Biochemist: What surface does the binder cover, and what are the sequences?

Structural biologist: It lies over several strands and neighboring loops of a DUF6265 domain-containing protein from Hyphomonadaceae. Every structure and binding effect here is computed, with nothing measured.

Biochemist: So we have this target: MIRLTLCLLAFGACSTATHAEEADPNRLDWLTGCWQGDDGMTREVWSGSEDGYYFGYSVVLKDGHAVFFEQMRIDPAPLPVFNAYPRGNGPSAFPATSLSDARITFANPEHDFPQKIEYWREGDSLRALISKMDGSSPGAFNYTPCTDP

And this 63-residue minibinder to start: MKVRLKFKNEKVVKKLKEYGYKITDNSLLVIVESEKQAKIIKNTFLKKYGLEEGVDIDIEILD

Backbone model:
């Protein structure tokens, strides 16, 4: 009886709402999966969350041969950071400048190109947009889930 | 909504800049969906860098 009372007091001090929530390590799970571009050539793949880290790659296949590839890593909290490794070189880091439910923008104004990288979901589709900071020189990517690995 | 995170610890600011955050006037600007999301981001900075709110970091809603 007395030991249970002490545990209740300890629990009350330990788990109160006075400590705010931390970032959900799964907050970017809407990005996870295999994504096939509507150009018929681009594939982008994102791992599931590993303690808030997401690992990915993008490849452009022409007639069954890779003509470009890039590895990526998104570092988790506090604000996500997109790390790009085009052809294995890098990283070029793009910290998040905005995030909402199923939408994120990463930016690095000091990078040549891209300077801004945006991802968002539209139904079952994943959309991506790369550009300069002012939105010029856009490159749009329209992805649907891969039909085969 | 636009949120300003103001860092009052110069060692933290230096580390954040080296990691790639764009810090201007010891501040980081971020657009978030809600005050709850802004608070979560702040608290994650507190935990990751061992910061104390009111001492090392403040948050301001700009919009």
């Amino acid at each position: 009886m007395i030991r249970l009372t002490l545990c209740l007091l300890a629990f009350g001090a330990c788990s109160t709402a006075t400590h705010a929530e931390e970032a959900d390590p799964n907050r970017l799970d809407w990005l996870t999966g295999c994504w096939q571009g509507d150009d018929g050539m681009t594939r982008e793949v994102w791992s599931g969350s590993e303690d808030g880290y997401y690992f990915g790659y993008s490849v452009v296949l022409k007639d069954g041969h890779a003509v470009f590839f890039e590895q990526m890593r998104i570092d988790p909290a506090p604000l996500p950071v997109f790390n790009a490794y085009p052809r294995g070189n890098g990283p070029s880091a793009f910290p998040a400048t905005s995030l909402s439910d199923a939408r994120i923008t990463f930016a690095n104004p000091e990078h040549d190109f891209p300077q801004k990288i945006e991802y968002w979901r539209e139904g079952d589709s994943l959309r991506a947009l790369i550009s300069k900071m002012d939105g010029s020189s856009p490159g749009a990517f329209n992805y649907t889930p891969c039909t085969d690995p | 909504m636009k949120v300003r995170l103001k860092f009052k610890n110069e060692k933290v600011v230096k580390k954040l800049k080296e990691y790639g955050y764009k810090i201007t006037d010891n501040s980081l600007l971020v657009i978030v969906e809600s005050e709850k999301q802004a608070k979560i981001i702040k608290n994650t900075f507190l935990k990751k860098y061992g910061l104390e709110e009111g001492v090392d970091i403040d948050i301001e809603i700009l919009d």

The first candidate swaps Lys15 to Thr and Tyr19 to Met, both in the binder's first helix. What happens?

Structural biologist: The pair is predicted to be neutral. Neither the start nor the candidate can be placed reliably on the target, so there are no contacts to compare. The start remains the working design.

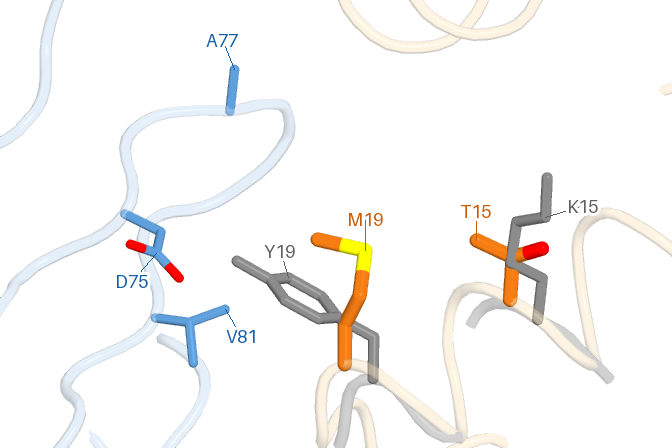
Lys15 to Thr and Tyr19 to Met, with old side chains gray, new ones orange, and target Asp75, Ala77 and Val81 blue. Dashes in these pictures mark polar contacts in a single prediction; the discussion ignores those that don't recur across predictions.

Biochemist: And Lys36 to Tyr with Gln37 to Ser, in the second helix?

Structural biologist: Predicted binding is about the same. The binder's position is still uncertain, and neither swap is kept.

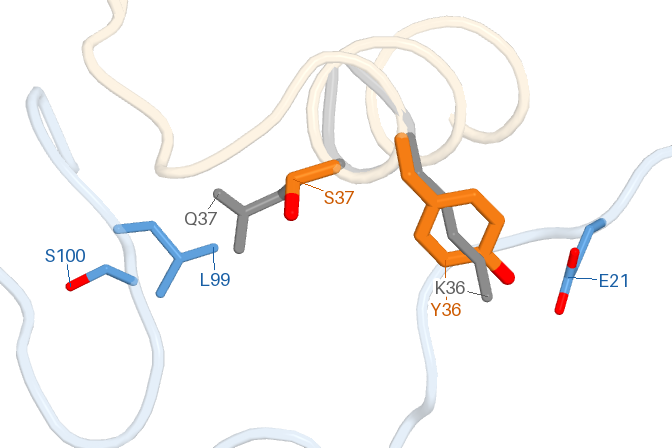
Lys36 to Tyr and Gln37 to Ser, with target Glu21, Leu99 and Ser100.

Biochemist: What about Lys47 to Arg, further along that helix?

Structural biologist: Predicted affinity holds level. The arginine lies against target Glu22 and forms a salt bridge, but that brings no clear advantage, so lysine stays.

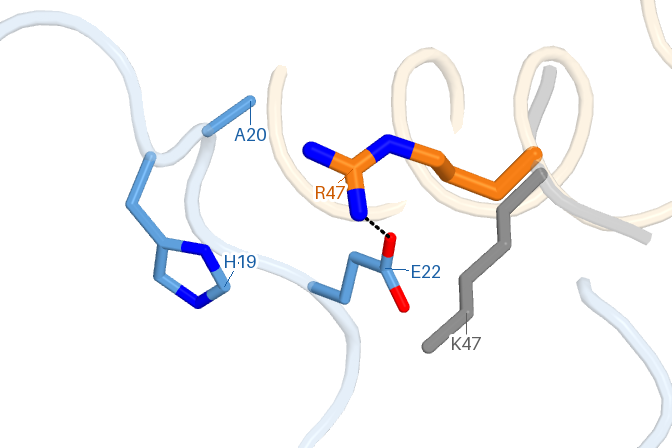
Lys47 to Arg, with target His19, Ala20 and Glu22.

Biochemist: Thr44 to Ala, in the same helix?

Structural biologist: That is predicted to be beneficial, and it becomes the working design. The binder now takes a defined position, with Ala44 against target Pro78. Alanine favors helices more than threonine does, and dropping the hydroxyl may suit the nonpolar proline ring.

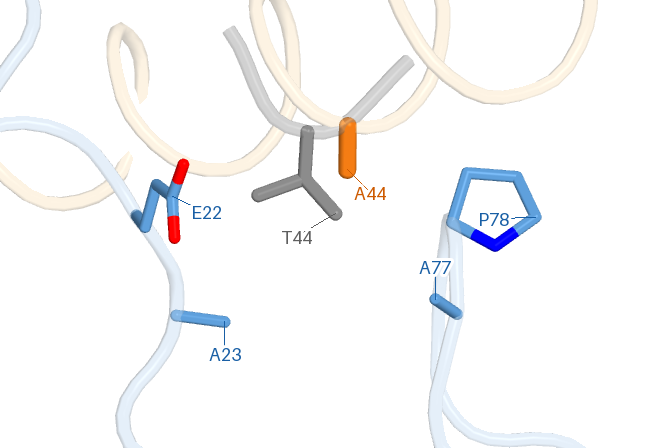
Thr44 to Ala, with target Glu22, Ala23, Ala77 and Pro78.

Biochemist: How about Tyr21 to Phe in a loop, with Phe45 to Tyr in the second helix?

Structural biologist: Predicted affinity falls sharply, and both are dropped. In the working design, Tyr21 rests on target Leu79 and Pro95, and Phe45 on target Pro78 and Leu79. The candidate has no dependable placement. A hydroxyl at 45 could be costly on that nonpolar patch, but this pair cannot separate the swaps.

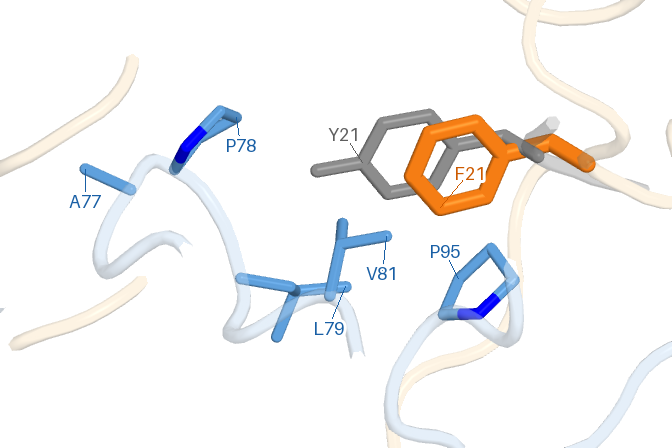
Tyr21 to Phe, overlaid on the earlier pose, with target Pro78, Leu79, Val81 and Pro95.

Biochemist: Ile40 to Phe and Lys47 to Trp, both in the second helix?

Structural biologist: This is a far poorer predicted binder, so we keep neither. Ile40 sits against target Glu21, Glu22 and Ala23, while Lys47 makes a salt bridge to that Glu22. With the two aromatics, the pose becomes uncertain. Added bulk or the lost charge could be responsible.

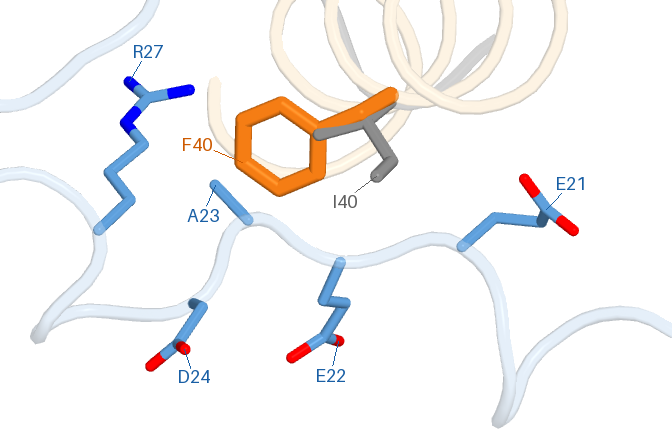
Ile40 to Phe, overlaid on the earlier pose, with target Glu21, Glu22 and Ala23.

Biochemist: Lys22 to Gly in a loop, with Ile31 to Ser in the second strand?

Structural biologist: Predicted binding is much stronger, and both enter the working design. Ser31 keeps the isoleucine's backbone hydrogen bonds to target Thr97 and Leu99, and its contact with Ser98. Gly22 only grazes target Pro109, where lysine packed, and gives up a salt bridge to Glu110. Binder Tyr21 also leaves target Leu79. These contacts don't explain the gain. Perhaps glycine relaxes the loop, or serine suits its polar neighbor.

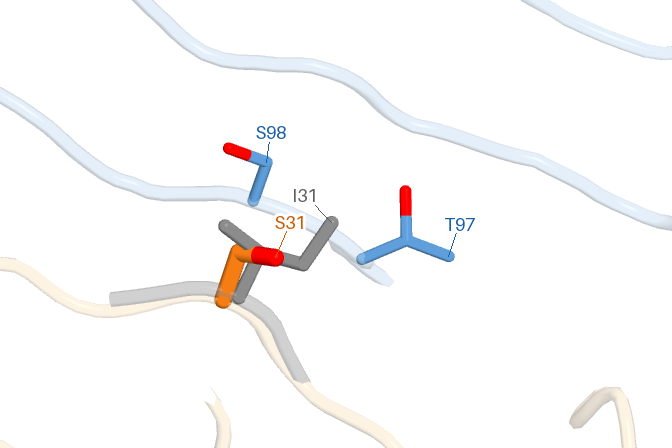
Ile31 to Ser, with target Thr97 and Ser98.

Biochemist: Leu29 to Glu in that strand, with Glu33 to Leu in the following loop?

Structural biologist: The candidate is predicted to bind worse and is set aside. Either residue at 29 just brushes target Thr97. Leu33 still lies against target Ser100 and Asp101, but cannot make glutamate's hydrogen bond to the Asp101 backbone, which may contribute.

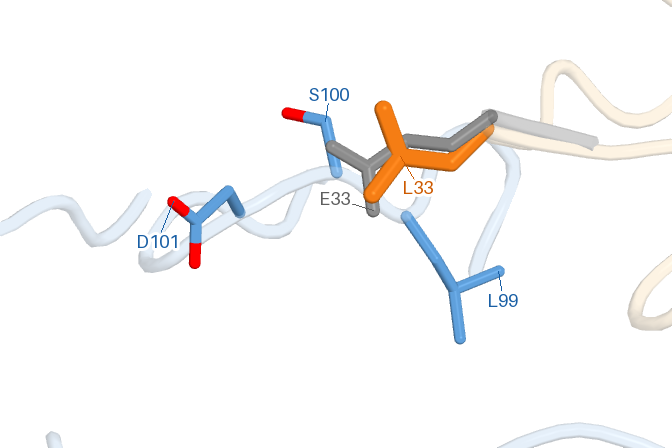
Glu33 to Leu, with target Leu99, Ser100 and Asp101.

Biochemist: And Glu33 to Asp, with Ile41 to Thr in the second helix?

Structural biologist: Predicted affinity falls, so the working design stands. The shorter Asp33 keeps the hydrogen bond and the target Ser100 contact, but no longer packs against Asp101. Thr41 still meets target Leu79, though with less nonpolar surface than isoleucine. Either could matter.

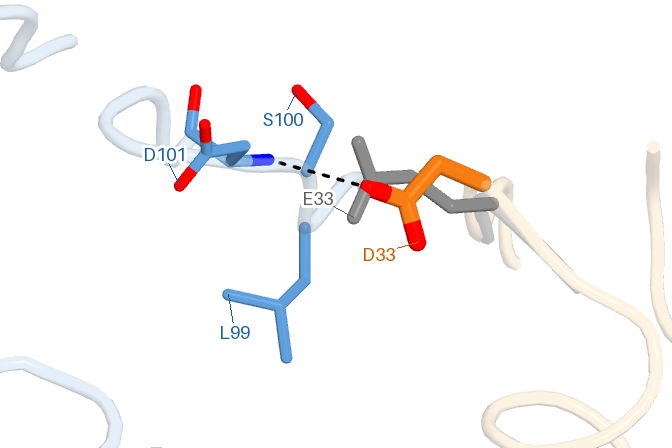
Glu33 to Asp, with target Leu99, Ser100 and Asp101.

Biochemist: What does Lys48 to Ile do, in the second helix?

Structural biologist: It is predicted to be strongly deleterious, and lysine stays. Lys48 leans on target Pro78, whereas the candidate cannot be placed with confidence. A long, flexible chain may lie along the proline in a way that branched isoleucine cannot.

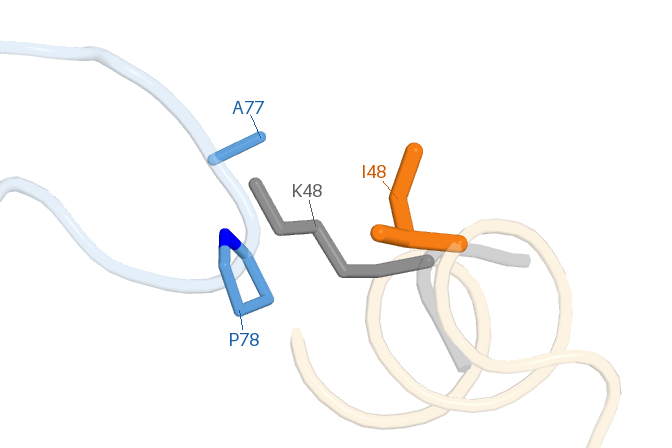
Lys48 to Ile, overlaid on the earlier pose, with target Ala77 and Pro78.

Biochemist: Ile59 to Leu, in the third strand?

Structural biologist: That gives a better predicted binder, which we carry forward. Neither residue makes lasting contact with the target, so any explanation is indirect, perhaps improved packing within the binder.

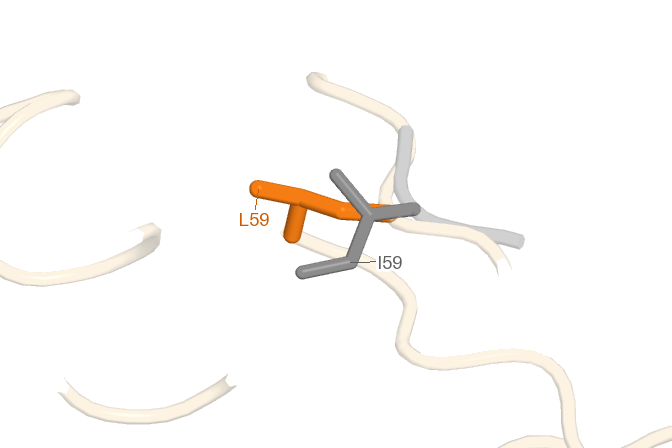
Ile59 to Leu, with no target residue close enough to be drawn.

Biochemist: Glu33 to Ser together with Phe45 to Val?

Structural biologist: Predicted binding is far weaker, and both are discarded. The pose is no longer reliable. Both side chains shrink, plausibly putting target Asp101 out of reach for 33 and leaving Pro78 and Leu79 poorly covered by 45.

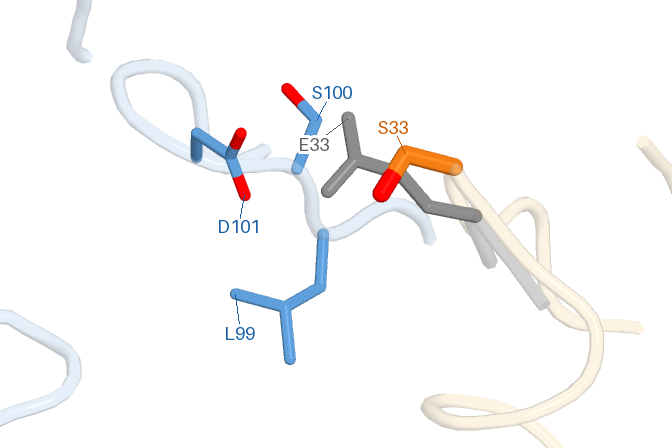
Glu33 to Ser, with target Leu99, Ser100 and Asp101.

Biochemist: And Tyr21 to Phe alone?

Structural biologist: It is predicted to be neutral, so tyrosine remains. Tyr21 currently touches target Pro95, and phenylalanine adds Pro78 and Leu79 without benefit. The hydroxyl seems dispensable. That points toward Phe45 to Tyr as the trouble in the earlier pair, although the working design has since changed.

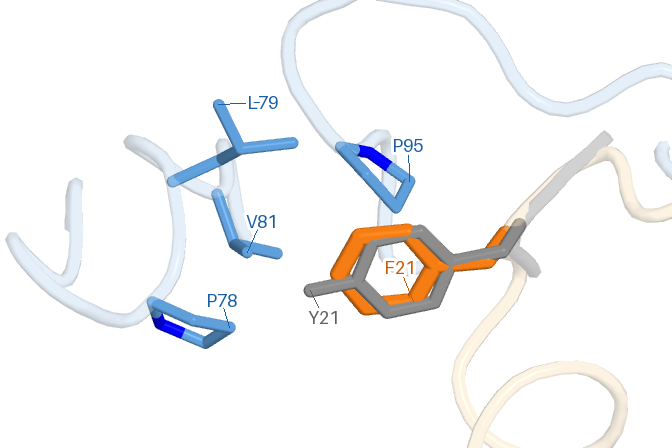
Tyr21 to Phe, with target Pro78, Leu79, Val81 and Pro95.

Biochemist: Gly20 to Arg in the loop, with Tyr49 to Phe in the second helix?

Structural biologist: Predicted affinity drops steeply, and we keep neither. Gly20 skims target Ala93, Pro95, Ala107, Asn108 and Pro109, while arginine packs against just Ala93. Binder Tyr19 loses target Val81 and Ala93, though Tyr21 regains Leu79. Either ring at 49 only brushes target Pro78. Arginine may displace a closely fitting loop, but its effect isn't isolated.

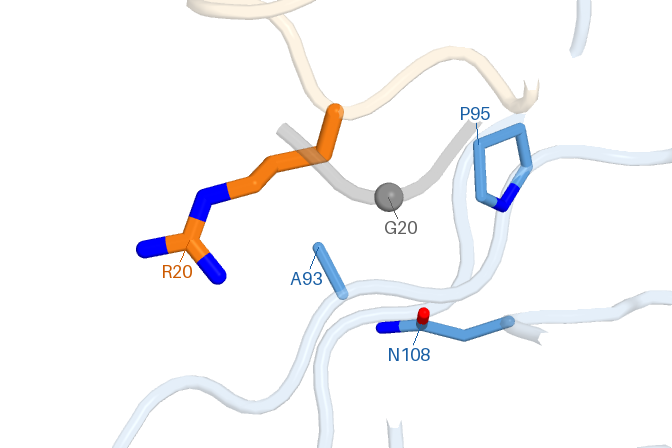
Gly20 to Arg, with target Ala93, Pro95 and Asn108.

Biochemist: Glu33 to Met with Ile41 to Val?

Structural biologist: This one is predicted to bind worse and goes no further. Met33 keeps target Ser100 but loses both the packing and the hydrogen bond with Asp101. Val41 still reaches target Leu79, with one carbon fewer. Both changes could loosen the fit.

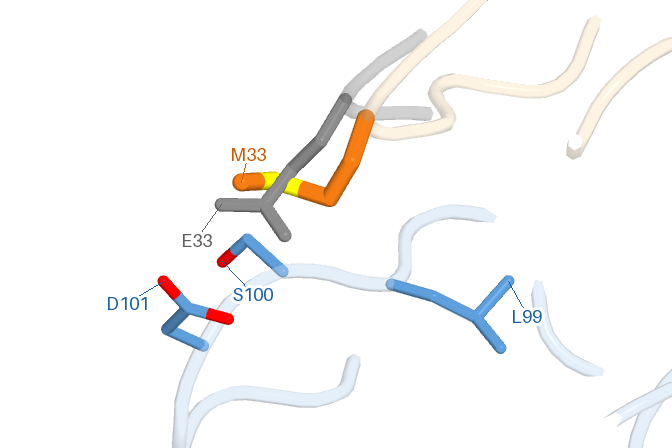
Glu33 to Met, with target Leu99, Ser100 and Asp101.

Biochemist: Ala44 to Gln and Leu46 to Met, in the second helix?

Structural biologist: Predicted affinity rises, and this becomes the working design. Gln44 stays against target Pro78, while position 46 has no persistent target contact before or after. Binder Tyr21 picks up target Leu79 as binder Val30 releases it. Neither swap can take sole credit, but 44 evidently need not be small or nonpolar. Glutamine, like alanine, may suit the helix better than threonine.

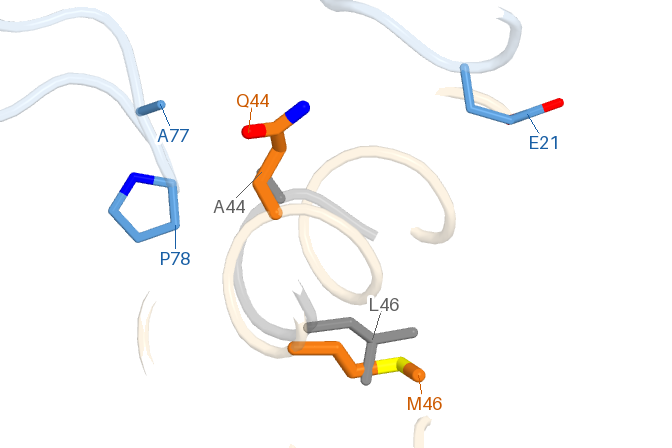
Ala44 to Gln and Leu46 to Met, with target Glu21, Ala77 and Pro78.

Biochemist: Glu33 to Ser with Ile40 to Asn?

Structural biologist: Together they are predicted to be highly deleterious, so neither stays. Ser33 barely reaches target Leu99 and Ser100, and the hydrogen bond to Asp101 is gone. Asn40 retains target Ala23 but loses Glu21 and Glu22. Two separate footholds seem to weaken at once.

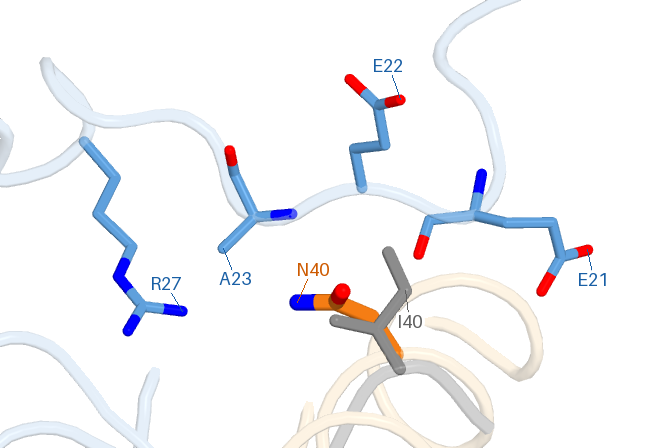
Ile40 to Asn, with target Glu21, Glu22, Ala23 and Arg27.

Biochemist: And Phe45 to Leu?

Structural biologist: It is a much poorer predicted binder, and phenylalanine stays. The ring spans target Pro78 and Leu79, and with leucine the binder has no settled position. Since this is a single swap, hydrophobicity alone appears insufficient: the ring's size and flat shape probably matter.

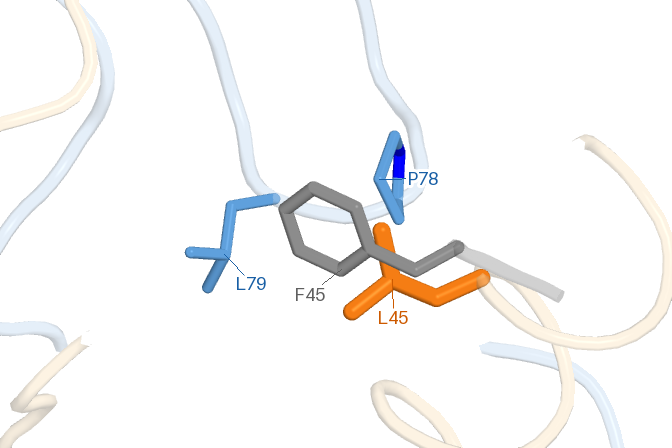
Phe45 to Leu, with target Pro78 and Leu79.

Biochemist: Which design comes out best overall?

Structural biologist: The one carrying Gly22, Ser31, Gln44, Met46 and Leu59. It is predicted to bind far better than the start, with a confidently modelled interface. Its sequence is: MKVRLKFKNEKVVKKLKEYGYGITDNSLLVSVESEKQAKIIKNQFMKKYGLEEGVDIDLEILD

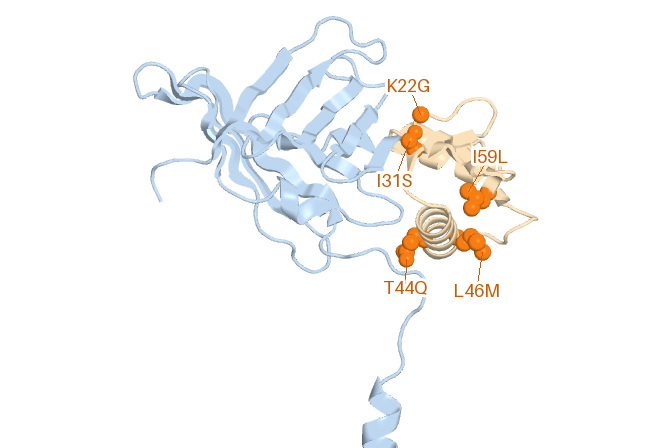
The final complex, with the target pale blue, the binder pale orange, and side chains that differ from the start as orange spheres.

Biochemist: So what does this target want from a binder?

Structural biologist: The predictions favor covering target Pro78 and Leu79 from the second helix, using a phenylalanine ring at 45, isoleucine at 41, and the long, unbranched Gln44 and Lys48. Alongside, an aromatic at 21 covers target Leu79 and Pro95, Tyr19 meets target Val81 and Ala93, and Ile40 rests on target Glu21 through Ala23.

They also favor backbone pairing between binder Ser31 and target Thr97 and Leu99, with Val30 against that Thr97 and Glu33 hydrogen-bonded to the target's Asp101 backbone. Glycines at 20 and 22 suit the binder's loop in these models.

The clearest swaps to avoid are leucine at 45 and isoleucine at 48. Replacing Gly20, Glu33, Ile40 or Ile41 also looks unfavorable, though that evidence comes only from paired swaps.